A small helical binder for a Marinobacter DUF192 protein

A tryptophan is the most distinctive residue of this site on the DUF192 domain-containing protein from Marinobacter. It sits in a helix, while the rest of the site is made of strands and loops. Every structure here, and every gain or loss in binding, is a computational estimate, not a measurement.

The target: MLLFETKYRKSTVESENGCRATVGIADTWIKRLHGFKKKGLSRSVEGVVIHPCSSIHTIGMKFDIDVYFLDQKLRVLRVYPSVGPYRCKSVPGARYVLEFKSGEVVFPFANIGENVRFT

The starting binder, a 93-residue miniprotein: MLEELEKISEEVFNAKDSKEVKKAIKSFFEIKEEVRKNKGNIEIMALGAAVALDLINKSIEYSEEDPELKKYAKELKKIFEEFEERTEKLKKQ

The predicted pose of the binder on its target:
């Protein structure tokens, strides 16, 4: 449905090591479903942050993603590099998921136990 | 079949208490045999596994509120493993 040309709102995510990336914010089920899969995501974003979220899948994707699961305080709980298509991942206690297309930003963007912040 | 799984995906994503989680679980259980019949379709198997995983996570999240959800989580884990294994097999064809 092209009513979903809804522009994703953008934010900058920054790790404790000073890594920065521009991400689209996916805060509804339909945006979670579409993530990296839909043309509605601007080429000016390097990734997607999904909230609330504790699980993801890569059904319908054509490329690998690096996935960071964060708790409610934005602490990295788990990191999955290079997740290919037709996978699903979940982390109990996660409330945010950061996804980057593998190779688009430095890896690792953040390490387990570190906080990220959004501006 | 994909449409039905997507509807359950939306139900579980939006669930905010144990009652809504159980409703989504029952919806999934009502169609799980039909999903199983689609064992040659990678999209149906992968989405079925993903929905099962979402239901497991929500069941655990609300299990202190409703201990019955621990029983559902165990059943859902078996279904998740079955569909995940089938998805992996299909990826190799």
């Amino acid at each position: 449905m092209l009513l979903f040309e809804t522009k994703y709102r953008k934010s900058t995510v920054e790790s404790e090591n000073g890594c920065r990336a521009t991400v689209g914010i996916a805060d509804t089920w339909i945006k979670r479903l579409h993530g990296f899969k839909k043309k509605g995501l601007s080429r000016s974003v390097e990734g997607v942050v999904i909230h609330p979220c504790s699980s993801i899948h890569t059904i319908g994707m054509k490329f690998d993603i690096d996935v960071y699961f964060l708790d409610q305080k934005l602490r990295v709980l788990r990191v999955y590099p290079s997740v290919g298509p037709y996978r699903c991942k979940s982390v109990p206690g996660a409330r945010y998921v950061l996804e980057f297309k593998s190779g688009e930003v430095v890896f690792p963007f953040a390490n387990i136990g570190e906080n990220v912040r959004f501006t | 079949m994909l449409e039905e799984l997507e509807k359950i995906s939306e139900e579980v994503f939006n669930a905010k208490d144990s009652k809504e989680v159980k409703k989504a679980i029952k919806s999934f259980f009502e169609i799980k045999e039909e999903v199983r019949k689609n064992k040659g379709n990678i999209e149906i198997m992968a989405l079925g596994a993903a929905v099962a995983l979402d239901l497991i996570n929500k069941s655990i999240e609300y299990s202190e509120e409703d201990p019955e959800l621990k029983k559902y989580a165990k059943e859902l884990k078996k279904i998740f493993e079955e569909f995940e294994e089938r998805t992996e097999k299909l990826k190799k064809q």

Each candidate carries changes to the parent, the best binder so far. The first parent has no reliably predicted position on the target.

Problem. Tell me if Glu10→Asn and Phe13→Ala in the binder's first helix, with Leu53→Met in its third, compromise predicted binding.

Solution. Yes, they do. The candidate sheds a charge and an aromatic ring, but neither it nor the parent docks convincingly, so contacts cannot explain the loss.

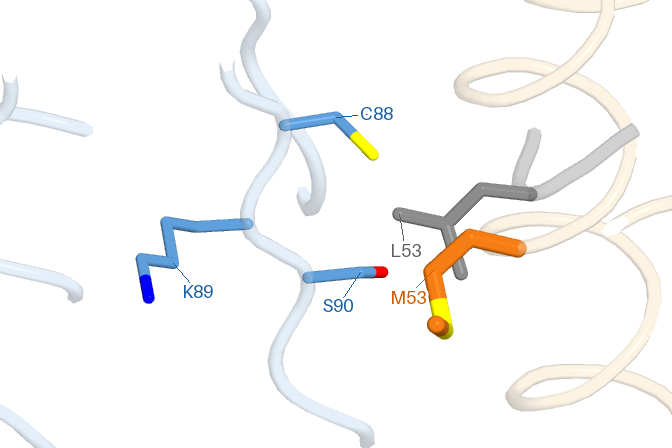
Leu53→Met near target Cys88, Lys89 and Ser90, with the old side chain gray, the new one orange and the target's residues blue. Dashes in these pictures mark polar contacts in a single prediction; a bond that most other predictions lack is treated as absent in the text.

Problem. What is your verdict on Phe13→Arg, Leu53→Arg and, in the fourth helix, Lys91→Val: help, hindrance or neither?

Solution. A predicted hindrance. Two hydrophobic side chains become charged and a charged one becomes hydrophobic. The placement stays uncertain, and we cannot single out a cause.

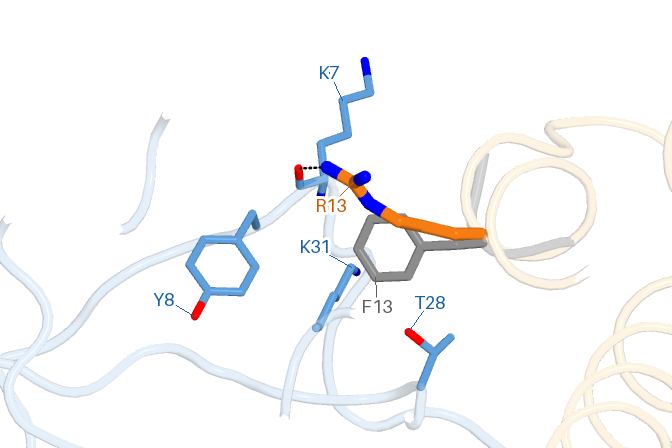
Phe13→Arg with target Lys7, Tyr8, Thr28 and Lys31.

Problem. If Ser9→Gly and Phe13→Gly were made, would you expect a stronger or weaker binder?

Solution. Weaker, by prediction. Glycines tend to loosen a helix, which may matter here, but there is no trustworthy interface to inspect.

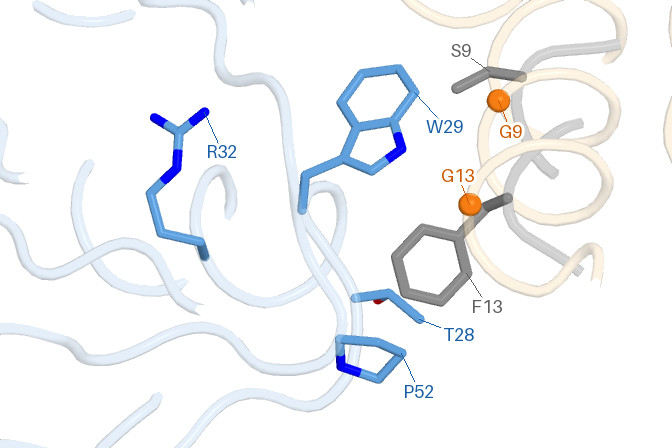
Phe13→Gly and Ser9→Gly with target Thr28, Trp29, Arg32 and Pro52.

Problem. Do Ser9→Trp, Ile42→Trp and Glu88→Met, in the first, third and fourth helices, compromise modelled binding?

Solution. They do. The added hydrophobic bulk yields no settled complex, and the starting design remains the parent.

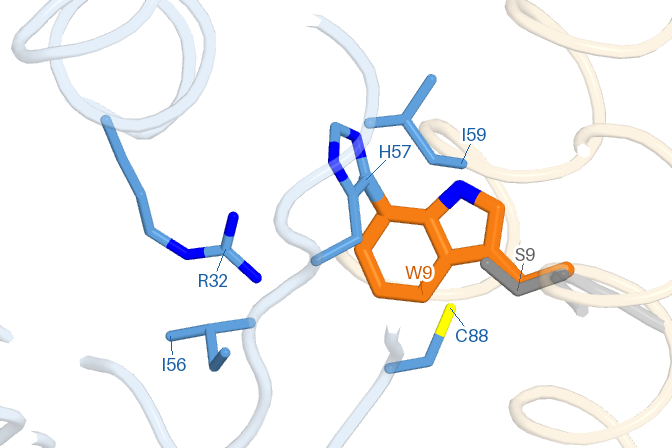
Ser9→Trp with target Arg32, Ile56, His57, Ile59 and Cys88.

Problem. Could you give me your verdict on Phe13→Arg together with Leu47→Trp in the third helix?

Solution. A help, in the model, and a well-defined complex appears. The binder's Arg13 lies against target Trp29 and hydrogen bonds to both backbone and side chain of target Ser55. Its Trp47 rests on target His57 and Ile59. Arginine suits an aromatic ring with polar groups nearby, and tryptophan offers a broad packing surface. Arg13 also appeared in a losing candidate, so neither change takes the credit alone. Both enter the parent.

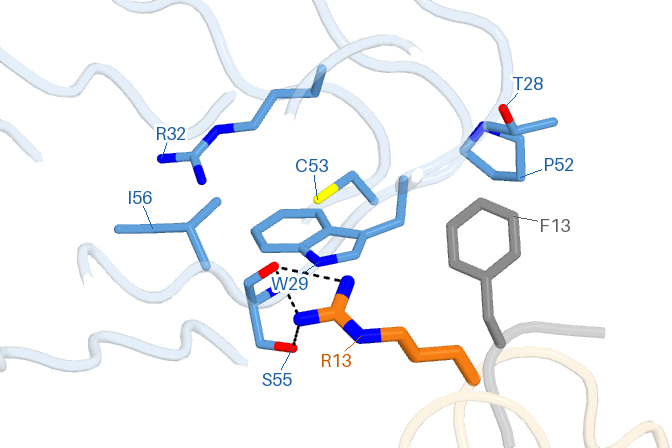
Phe13→Arg with target Trp29, Ser55 and their neighbors.

Problem. With Ala49→Leu and Ala50→Ser in the third helix, would you call the binder stronger or weaker?

Solution. Much weaker, as computed. In the parent, Ala50 fits against target His57 and Cys88, while Ala49 only grazes that cysteine. The candidate no longer docks reliably. Perhaps a hydroxyl is unwelcome in that close fit, or leucine crowds its edge.

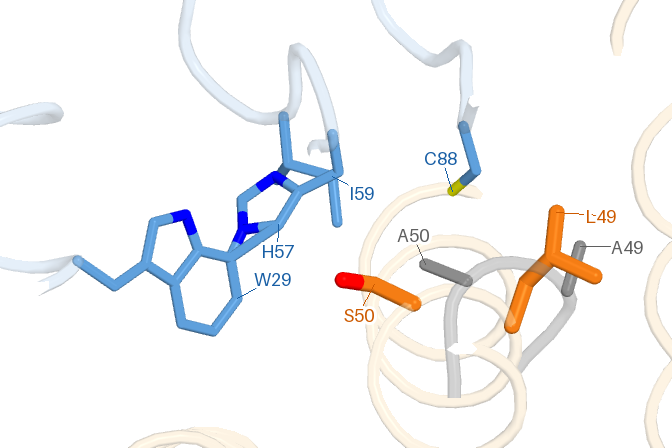
Ala50→Ser and Ala49→Leu with target Trp29, His57, Ile59 and Cys88.

Problem. Tell me if Glu6→Pro in the first helix, with Asp54→Glu and Asn57→Met in the third, compromises predicted binding.

Solution. Yes, it is compromised. The parent's Asp54 hydrogen bonds to target Ser55, and its Asn57 to target Ser54 and Ser90; the candidate has no dependable placement. Methionine cannot replace those amide bonds, and proline may disturb its helix, although Glu6 had no lasting target contact.

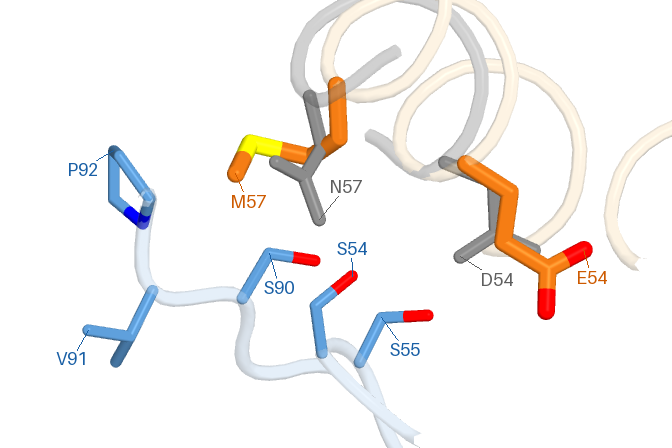
Asn57→Met and Asp54→Glu with target Ser54, Ser55, Ser90, Val91 and Pro92.

Problem. Are Ala46→Val, Ala49→Gln and Asn57→Tyr, all in the third helix, a help, a hindrance or neither?

Solution. A large predicted hindrance. The parent's Ala46 nestles against target Ile59 and Tyr86, and its Asn57 links target Ser54 and Ser90. All three replacements are bigger, and the defined complex disappears, possibly because the helix can no longer lie close.

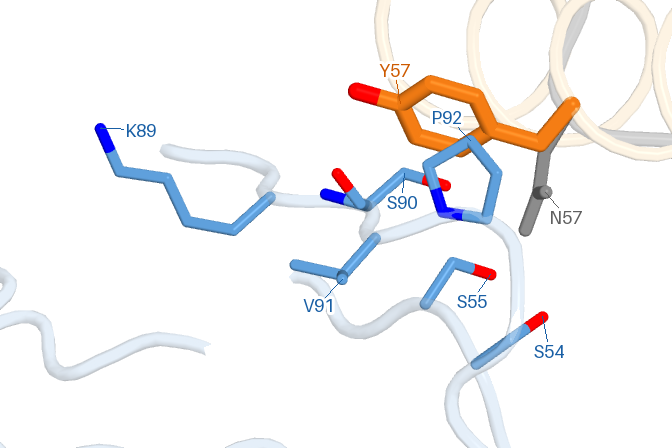
Asn57→Tyr with target Ser54, Ser55 and Lys89 through Pro92.

Problem. If Ile42→Thr, Leu53→Phe and Glu61→Asp were made along that helix, would binding be stronger or weaker?

Solution. Far weaker, in the prediction. The parent's Ile42 leans on target Tyr86, Leu53 covers target Cys88, Lys89 and Ser90, and Glu61 just brushes target Arg95. The docking becomes uncertain. Threonine offers less nonpolar surface, and a rigid phenyl ring may fit the strand poorly.

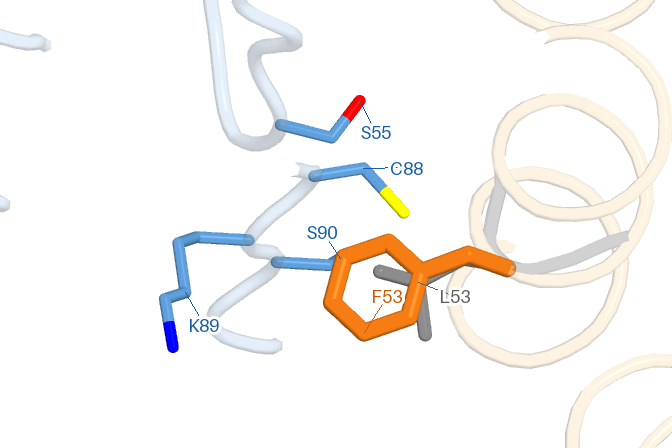
Leu53→Phe with target Ser55, Cys88, Lys89 and Ser90.

Problem. Do Ala50→Tyr and Leu53→Glu compromise computed binding?

Solution. Yes, severely. Both binder positions normally touch target Cys88. A large ring replaces a methyl group, a charge replaces a hydrocarbon, and no reliable complex remains. Either could plausibly spoil the fit.

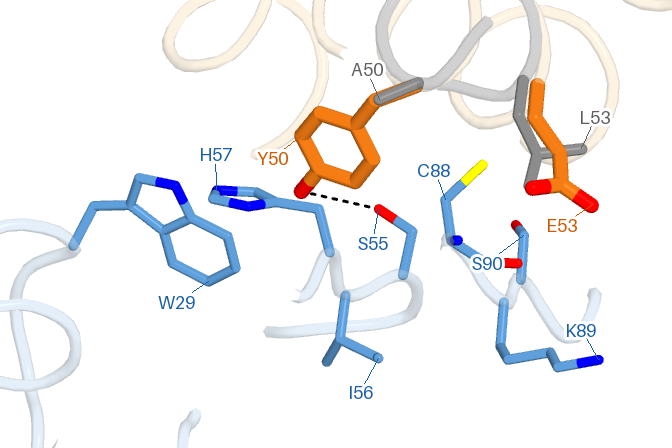
Ala50→Tyr and Leu53→Glu with target His57, Cys88, Lys89, Ser90 and nearby residues.

Problem. What is your verdict on Ser27→Glu in the second helix and Glu88→Asp in the fourth?

Solution. A predicted help, and both are carried forward. Binder position 27 stays off the interface. The shorter Asp88 keeps the salt bridge to target Arg87, and the binder's Phe80 now meets target Cys88. The helix may sit more snugly, though we cannot say which change is responsible.

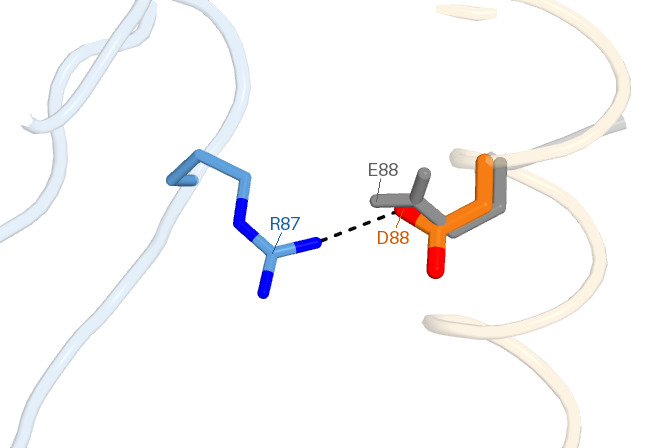
Glu88→Asp with target Arg87.

Problem. Given Gly40→Asn in a loop, plus Ile42→Leu and Asp54→Glu, would you expect a stronger or weaker binder?

Solution. Stronger, as modelled, so this becomes the parent. The binder's Leu42 preserves the packing on target Tyr86, and Asn40 makes no persistent contact. Its Glu54 rests against target Ser55 without the former hydrogen bond. Binder Arg13 also loses its bond to that serine's side chain, and Phe80 leaves target Cys88. The contacts do not account for the gain.

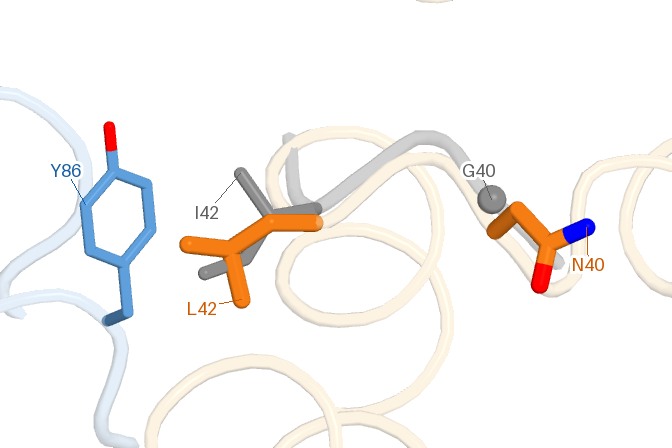
Ile42→Leu and Gly40→Asn with target Tyr86.

Problem. Tell me if Lys32→Leu in the second helix, with Leu53→Glu, compromises predicted binding.

Solution. Yes, greatly. Binder position 32 stays clear of the target. Glu53 gains a hydrogen bond to target Ser90 but loses leucine's contact with target Lys89, and the binder's Asn57 gives up its own bond to Ser90. The new bond probably does not repay the cost of partly burying a charge.

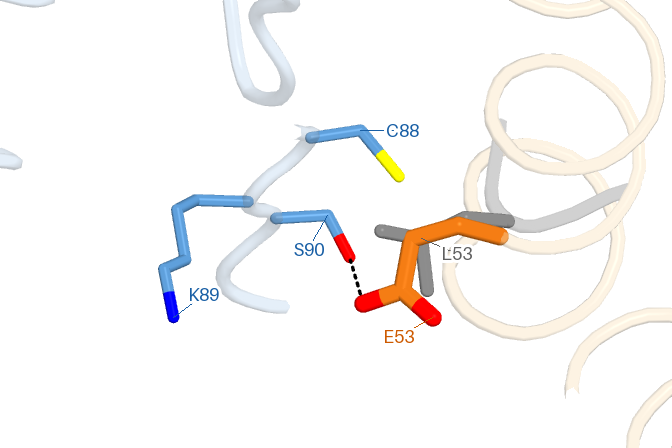
Leu53→Glu with target Cys88, Lys89 and Ser90.

Problem. Are Ala49→Asn and, in the fourth helix, Glu85→Ser and Thr87→Val a help, a hindrance or neither?

Solution. A computed help, and all three join the parent. The binder's Asn49 skims target Cys88 as alanine did, and position 85 still has no regular partner. Val87 lightly touches target Arg87 as well as Tyr86, while binder Lys91 stops packing on that tyrosine. These marginal shifts leave the improvement unexplained.

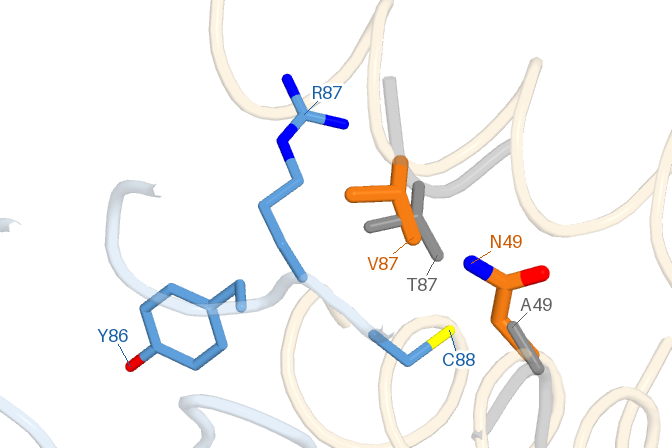
Thr87→Val and Ala49→Asn with target Tyr86, Arg87 and Cys88.

Problem. If Trp47→Gln, Leu53→Glu and Glu54→Leu were made, would you call the result stronger or weaker?

Solution. Much weaker, by prediction. The binder's Gln47 keeps target Ile59 but loses His57, which Leu54 also stops brushing. Glu53 retains its packing and bonds to the backbone of target Ser90, and binder Lys91 returns to target Tyr86. However, binder Arg13 loses its bond to the target's Ser55 backbone. Removing the broad ring and adding a charge likely outweigh the gains.

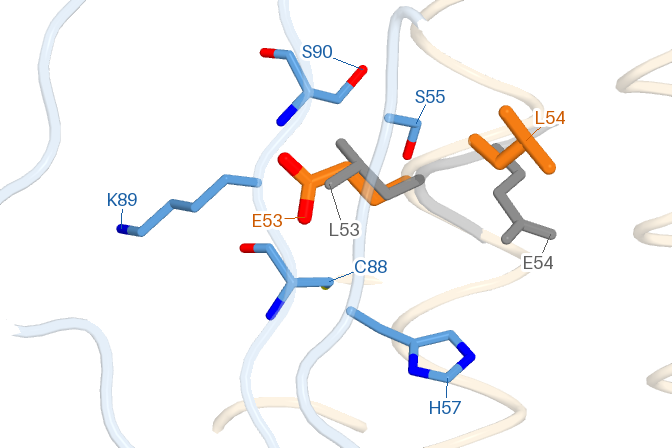
Leu53→Glu and Glu54→Leu with target Ser55, His57, Cys88, Lys89 and Ser90.

Problem. Do Asp17→Asn in a loop, Leu53→Glu and Asn57→Met compromise modelled binding?

Solution. They do. Binder position 17 remains out of steady contact. Glu53 bonds to both backbone and side chain of target Ser90 but lets go of Lys89. The binder's Met57 spreads across target Ser90, Val91 and Pro92, forfeiting asparagine's bonds to Ser54 and Ser90. Swapping the polar and nonpolar roles of these positions seems a poor trade.

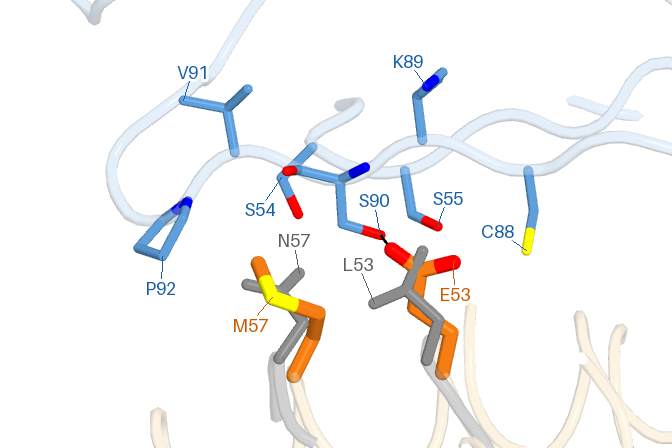
Asn57→Met and Leu53→Glu with target Ser54, Ser55 and Cys88 through Pro92.

The best design is therefore the parent that gained Asn49, Ser85 and Val87. It is predicted to bind far better than the start, with a confidently modelled interface.

Its sequence: MLEELEKISEEVRNAKDSKEVKKAIKEFFEIKEEVRKNKNNLEIMAWGNAVALELINKSIEYSEEDPELKKYAKELKKIFEEFESRVDKLKKQ

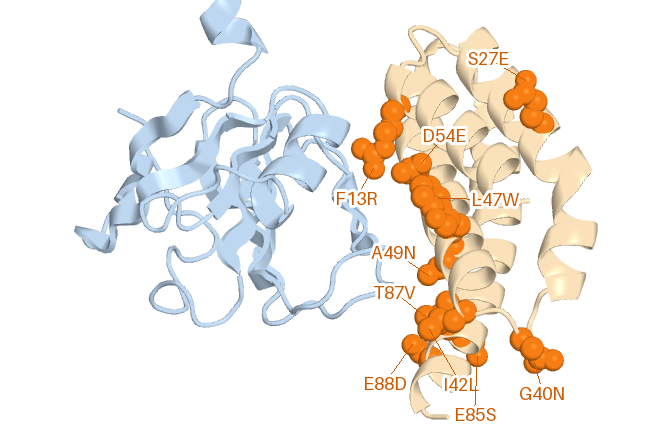
The whole final complex, with the target pale blue, the binder pale orange and side chains that differ from the start as orange spheres.

What does this target want? The predictions favor a closely fitting third helix, with leucine at binder position 42 on target Tyr86, small alanines at 46 and 50, and tryptophan at 47 over target His57 and Ile59. Further along, they favor leucine at 53 across target Cys88 to Ser90 and asparagine at 57 bonding to target Ser54 and Ser90, with binder Ile60 resting on target Pro92. From the flanking helices, binder Arg13 engages target Trp29 and the Ser55 backbone, and binder Asp88 pairs with target Arg87. Binder Lys91 bonds to the target's Pro85 backbone, though it sits near the like charge of Arg87.

The predictions disfavor larger side chains at binder positions 46 and 50, and replacing Trp47 or Asn57, although these changes only ever come in combination. The most repeated warning is at position 53: every candidate that replaces the leucine fares worse, even when glutamate there forms new hydrogen bonds.